Biochemist: The target is a 2Fe-2S ferredoxin-type domain-containing protein from Gammaproteobacteria.

Target sequence: MRFAESGIAASVALGSNLNEAALEVGVHIPKVCGIGICGACRVQLVSGSVNMMHNGGISDEEIAKGYVLSCCSEVTGDLEVEC

Starting minibinder: SESEMVERIREAIKKFDPEDARRAIKKLDEMAEEAAGVESADDFERFQNSEAFKEFLRLAAELFKKNGPNSKKAGELRDAMMDLFMSIERRAHN

In silico complex, binder last:
Amino acid sequence: MRFAESGIAASVALGSNLNEAALEVGVHIPKVCGIGICGACRVQLVSGSVNMMHNGGISDEEIAKGYVLSCCSEVTGDLEVEC
Amino acid sequence: SESEMVERIREAIKKFDPEDARRAIKKLDEMAEEAAGVESADDFERFQNSEAFKEFLRLAAELFKKNGPNSKKAGELRDAMMDLFMSIERRAHN
């Protein structure tokens, strides 16, 4: 897993929560509701994908642009985040 | 200001069904009162677990579900909520 803006790279277990994984390596992504409603945890993927379960906090258009809600996203493989 | 962000949320909610909007605005006002006291990470954690915050979120999720998260009014409400919550979170983080 790689954070493009901070330049941090880390190994993360598959199925890990993306927001928590970022925090563990010193990358701050806001988290407010934690359940995919408020949108505060939104980040953009440079590459890769996640398993995301949200409750209306993101639109299909945003998903098509590579946005994910990190608080309710599970790592499914290698990815790079615009953070 | 955060009071302006709360007003933006209120105006976005008013575009929904009048009954749903009335309930959500009541909870918005209750949540905003709780949010005004957030100054630290410990305060923020208490806010995240507060009934006022949880109830507002539940009503917002219901609005998204009934109207579709892809609708323009859902997007406007979501954007307004995100601005306020990010401001509170930043304030709590110093």

Structural biologist: All structures and binding effects here are computed, and none has been tested experimentally.

Biochemist: If the starting binder acquires Met81 to Gly, which way would binding move?

Structural biologist: Probably nowhere, so the starting design remains the incumbent. Met81, on helix 5, rests against target Cys38, while glycine makes no lasting contact. That contact seems dispensable.

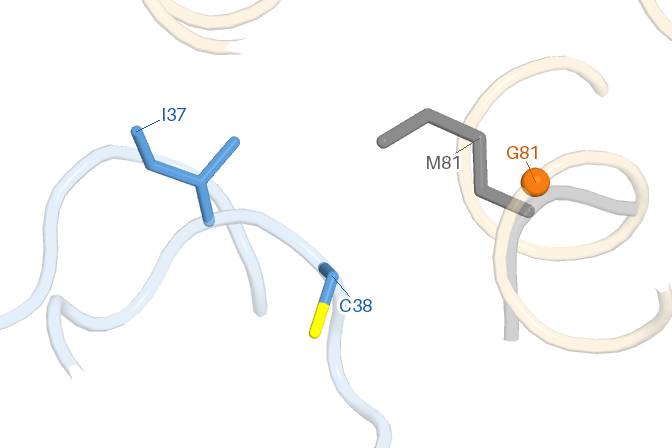
Met81 to Gly near target Ile37 and Cys38, with the old side chain gray, the new orange and target residues blue. Throughout, dashed lines are the polar contacts of just the one model drawn; some don't hold up in repeat predictions, and the text doesn't count them.

Biochemist: Can a candidate with Phe44 to Trp out-bind the incumbent?

Structural biologist: No, it is predicted to fall short. Either ring on helix 3 meets target Val32, but binder Glu89 loses that valine while binder Met86 gains target Pro30. The larger indole may disturb the surrounding fit.

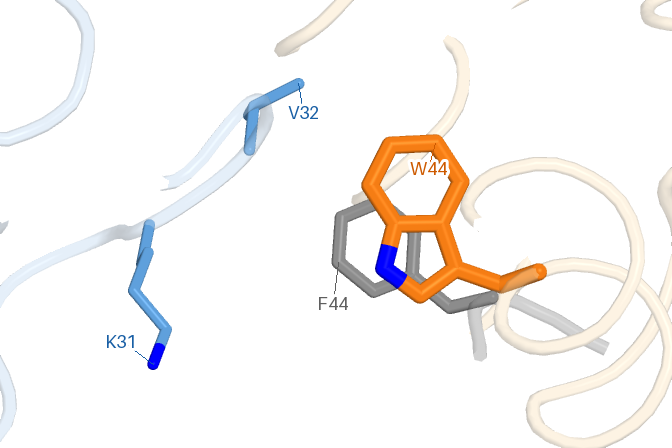
Phe44 to Trp beside target Lys31 and Val32.

Biochemist: Would Met82 to Asp with Phe85 to Met strengthen the grip?

Structural biologist: No, the predicted grip is far weaker, and no reliable bound arrangement emerges. On helix 5, Met82 covers target Gly39 and Ala40, and Phe85 covers target Val32 and Cys38. Putting charge on this nonpolar patch or removing the ring could each be costly.

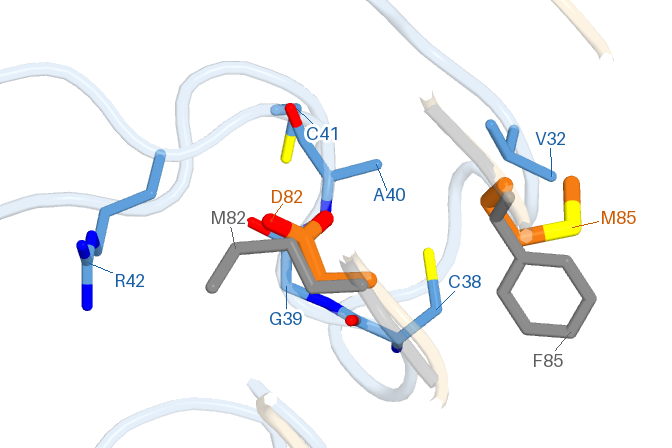
Met82 to Asp and Phe85 to Met, overlaid on the earlier pose, near target Val32, Cys38, Gly39 and Ala40.

Biochemist: Should I prioritize Phe44 to Tyr?

Structural biologist: No, predicted binding falls. Tyrosine hydrogen-bonds to the backbone of target Lys31 but gives up the packing against target Val32, apparently a poor trade.

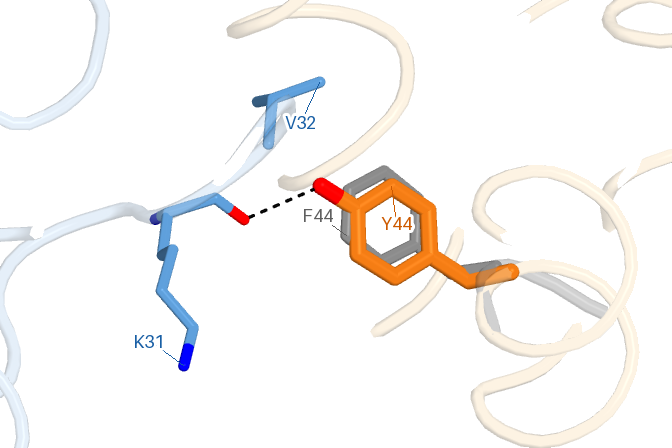
Phe44 to Tyr beside target Lys31 and Val32.

Biochemist: Suppose the incumbent takes Phe53 to Pro and Ala60 to Met. Where does binding go?

Structural biologist: Downward, most likely. Proline loses the ring's contacts with target Val32 and Cys33 and may distort helix 4. Binder position 60 only grazes target Ile37 either way, so I suspect the proline, though the substitutions aren't separated.

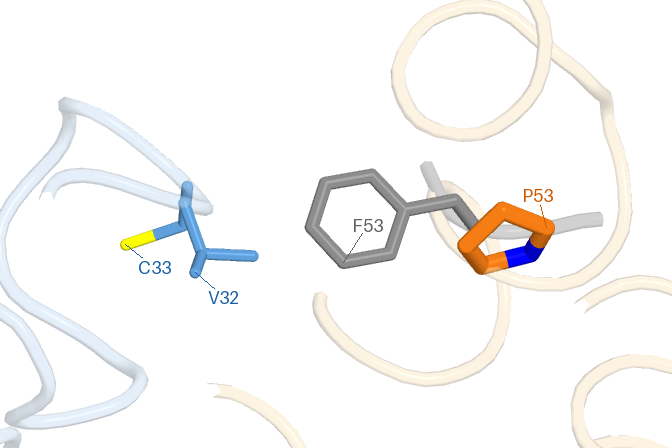
Phe53 to Pro near target Val32 and Cys33.

Biochemist: Can Arg78 to Tyr beat the incumbent?

Structural biologist: No, it falls far short in the prediction, with no trustworthy placement on the target. Arg78, on helix 5, hydrogen-bonds to the backbone of target Gly56 and lies along Gly57 and Ile58. A rigid ring may be unable to follow that loop.

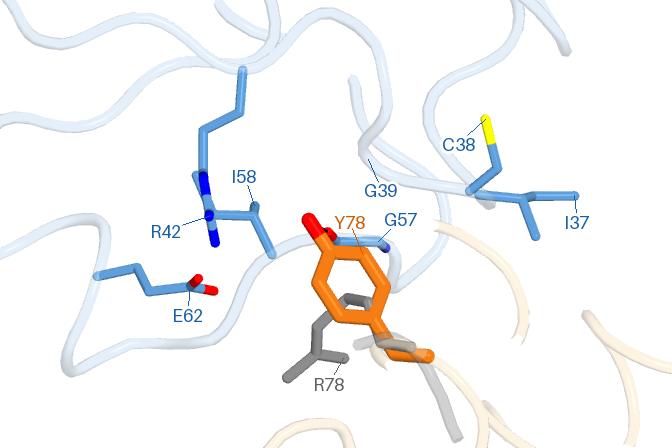
Arg78 to Tyr near target Gly57, Ile58 and Glu62.

Biochemist: Would Phe53 to Leu plus Asn70 to Met tighten the hold?

Structural biologist: No, the expected hold is much weaker, and the binding geometry becomes uncertain. Asn70, in a binder loop, hydrogen-bonds to both the backbone and side chain of target Asp60, which methionine's side chain cannot reproduce. Leucine also removes the ring covering target Val32 and Cys33, so either substitution could be responsible.

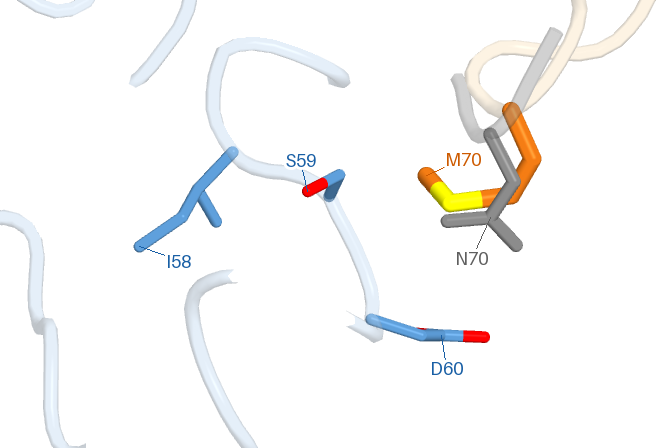
Asn70 to Met near target Ser59 and Asp60.

Biochemist: Does Phe64 to Tyr with Leu84 to Phe deserve priority?

Structural biologist: Yes, predicted binding rises, and this becomes the incumbent. Tyr64, on helix 4, keeps the packing against target Ile37 and Gly56 and adds a hydrogen bond to the Ile37 backbone. Binder position 84, on helix 5, has no persistent target contact before or after. The new bond is a plausible cause, but Phe84 could help indirectly.

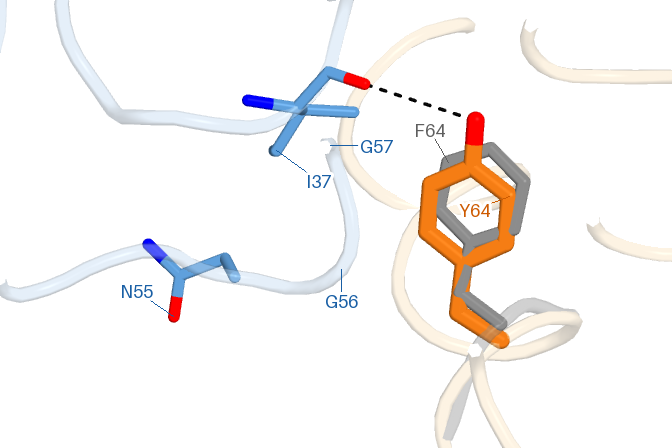
Phe64 to Tyr beside target Ile37 and Gly56.

Biochemist: If that design acquires Ala60 to Leu, which way does binding move?

Structural biologist: Most likely down. Leucine reaches from helix 4 onto target Ile37, which alanine only brushes. However, binder Ala61 loses Ile37, Tyr64 loses its hydrogen bond, and Met81 leaves target Cys38. The added bulk seems to displace its neighbors.

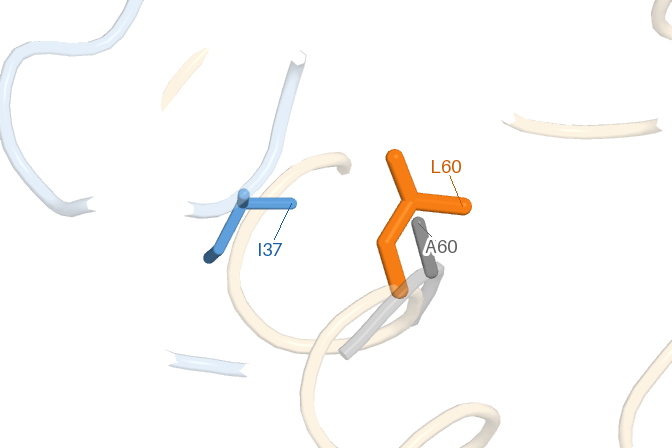
Ala60 to Leu beside target Ile37.

Biochemist: Can a candidate carrying Leu57 to Gly and Tyr64 to Phe out-bind the incumbent?

Structural biologist: No, its computed binding is far poorer. Leu57 sits against target Cys33 and Ile37, whereas glycine barely reaches the surface and may loosen helix 4. Phe64 keeps its packing but lacks the hydrogen bond. Elsewhere, binder Arg78 loses a salt bridge to target Glu62. Neither substitution can be blamed alone.

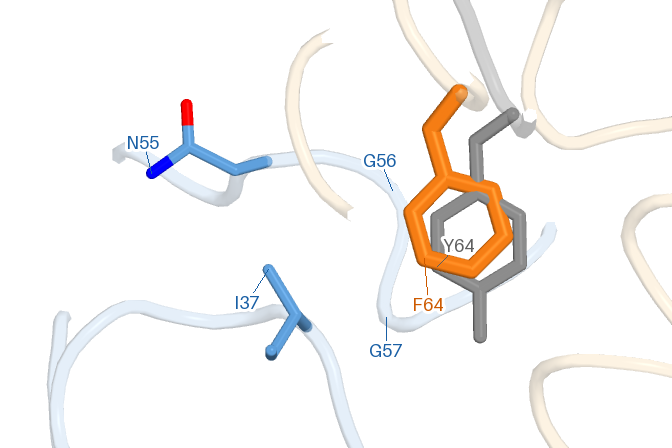
Tyr64 to Phe near target Ile37, Asn55 and Gly56.

Biochemist: Would Met82 to Arg strengthen the grip?

Structural biologist: Yes, the modeled grip strengthens, and the substitution is kept. Arginine retains contact with target Gly39 and forms a salt bridge with target Glu62. It also lies against target Arg42, a like charge, and binder Tyr64 loses its bond and packing with target Ile37. The salt bridge may outweigh those costs.

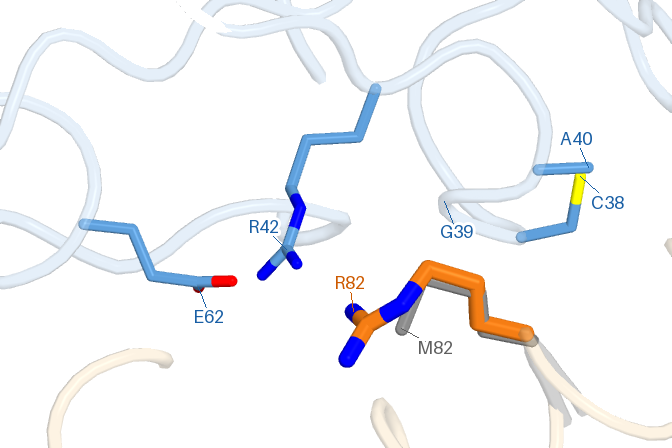
Met82 to Arg among target Gly39, Arg42 and Glu62.

Biochemist: Should I favor Ser87 to Asp with Glu89 to Asp when choosing what to make?

Structural biologist: Yes, expected binding rises, and both helix 5 substitutions carry forward. Asp89 keeps the hydrogen bond to target His28 and the contact with Pro30, while trading packing on target Val32 for a bond to the Lys31 backbone. The shorter acid may fit better, although binder position 87, which holds no stable target contact in either form, could contribute.

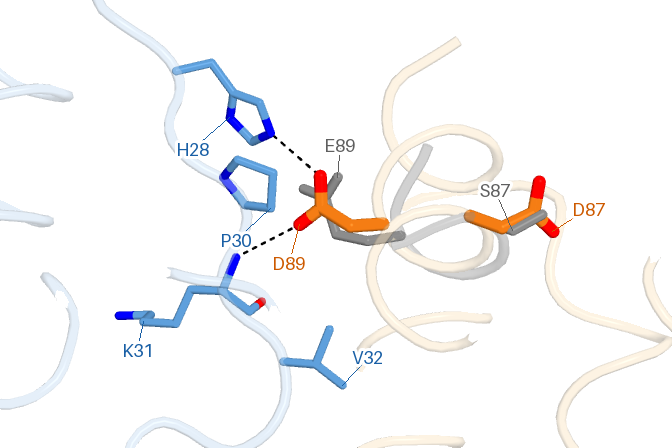
Glu89 to Asp and Ser87 to Asp, with target His28, Pro30 and Lys31.

Biochemist: Imagine adding Phe44 to Trp and Arg78 to Glu. Where would binding head?

Structural biologist: Sharply downward, most likely. Glu78 loses the bond to target Gly56 and replaces attraction to target Glu62 with repulsion. Trp44 still meets target Val32, but binder Asp89 loses its bond to target Lys31. Tryptophan is unfavorable alone in the starting design, so both may hurt.

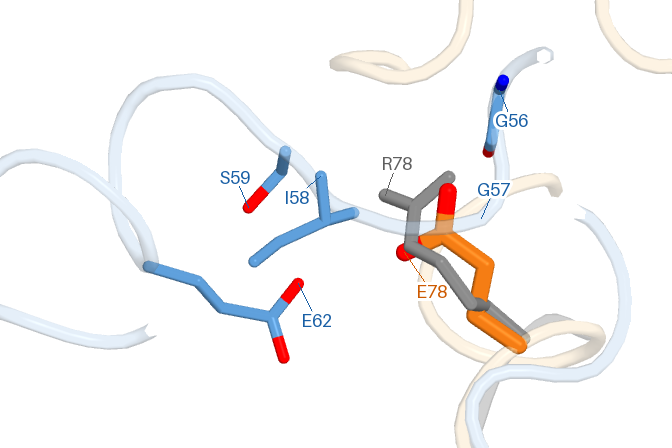
Arg78 to Glu near target Gly56, Ile58 and Glu62.

Biochemist: Can Arg78 to Gln out-bind the incumbent?

Structural biologist: Yes, it is predicted to, and it takes over. Glutamine gives up the salt bridge to target Glu62 but keeps the Gly56 backbone bond and the packing along Gly57 and Ile58. Binder Pro69 regains target Gly56, and binder Met81 meets target Ile37 and Cys38. With binder Arg82 already pairing with Glu62, a smaller, neutral donor may allow closer seating.

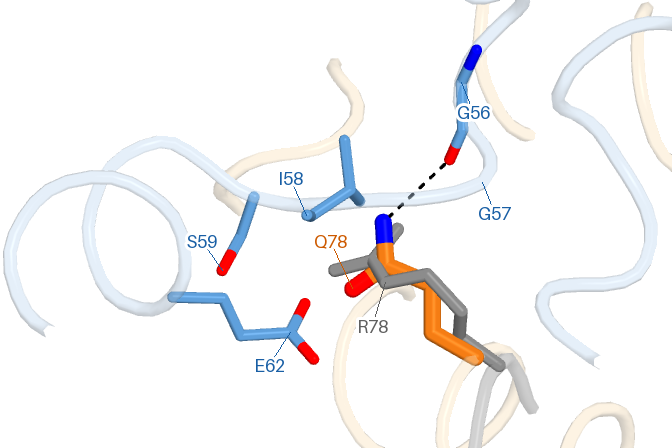
Arg78 to Gln near target Gly56, Gly57 and Ile58.

Biochemist: Would Tyr64 to Asn with Asp79 to Ser improve the hold?

Structural biologist: No, the computed hold weakens greatly. Asn64 hardly reaches target Gly56, where the ring rests in the incumbent, and binder Gln78 shifts its hydrogen bonding from Gly56 to the backbones of target Ile37 and Gly57. Ser79, on helix 5, removes a like charge near target Glu62, which ought to help, so losing the ring is the likelier cause, though unproven.

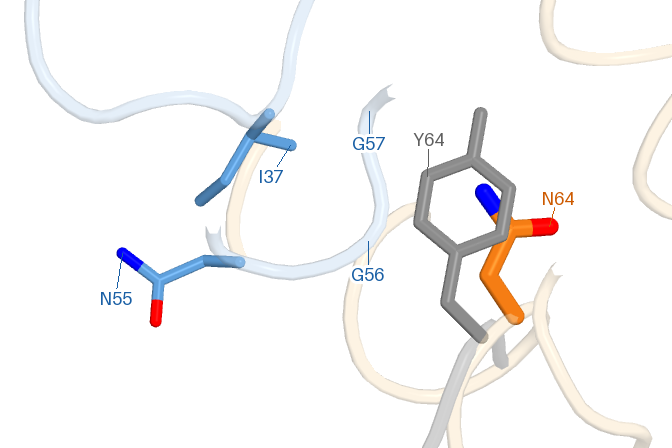
Tyr64 to Asn near target Ile37 and Gly56.

Biochemist: Should I prioritize Leu57 to Phe with Ala61 to Gly?

Structural biologist: There is no particular reason to, as predicted binding is about unchanged. On helix 4, Phe57 keeps target Cys33 and Ile37 and adds Cys38, while Gly61 loses most of alanine's contact with Ile37. Gain and loss may cancel, and the incumbent stays.

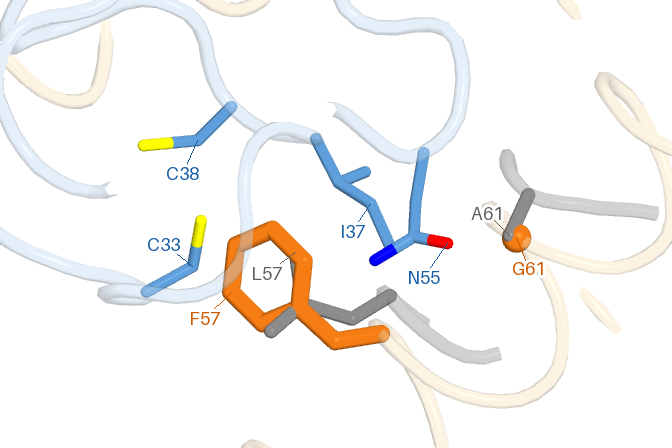
Leu57 to Phe and Ala61 to Gly near target Cys33, Ile37 and Cys38.

Biochemist: Which candidate is best overall?

Structural biologist: The one combining Phe64 to Tyr, Arg78 to Gln, Met82 to Arg, Leu84 to Phe, Ser87 to Asp and Glu89 to Asp. It is predicted to bind far better than the start, with a confidently modeled interface.

Its sequence: SESEMVERIREAIKKFDPEDARRAIKKLDEMAEEAAGVESADDFERFQNSEAFKEFLRLAAELYKKNGPNSKKAGELQDAMRDFFMDIDRRAHN

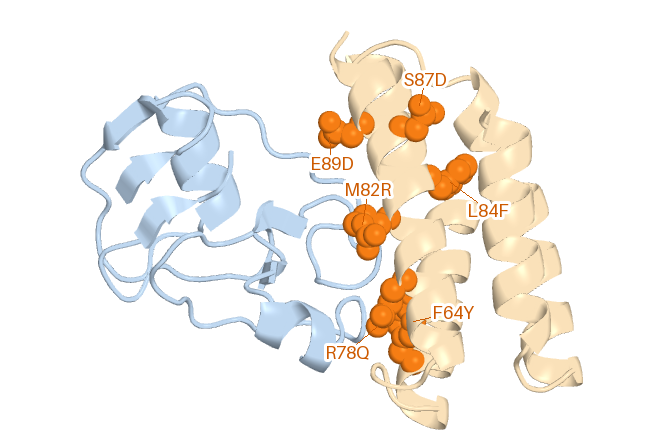
The final complex, with the target pale blue, the binder pale orange and substituted side chains as orange spheres.

Biochemist: So what does this target want from a binder?

Structural biologist: The predictions favor nonpolar cover over target Val32, Cys33, Ile37 and Cys38, supplied by binder Phe44, Phe53, Leu57 and Phe85, along with an aromatic ring at binder position 64 against target Gly56. Much of that evidence comes from paired substitutions, so individual shares are uncertain.

Around that patch, they favor well-matched polar groups on the binder: Asn70 for target Asp60, Gln78 for the target Gly56 backbone, Arg82 for target Glu62, and probably a short acid at 89 for target His28 and Lys31.

They disfavor enlarging binder Phe44, leucine at 60 and tyrosine at 78. Candidates with an acid at 78 or 82, proline or leucine at 53, glycine at 57 or asparagine at 64 also fare poorly, though each carries a second substitution.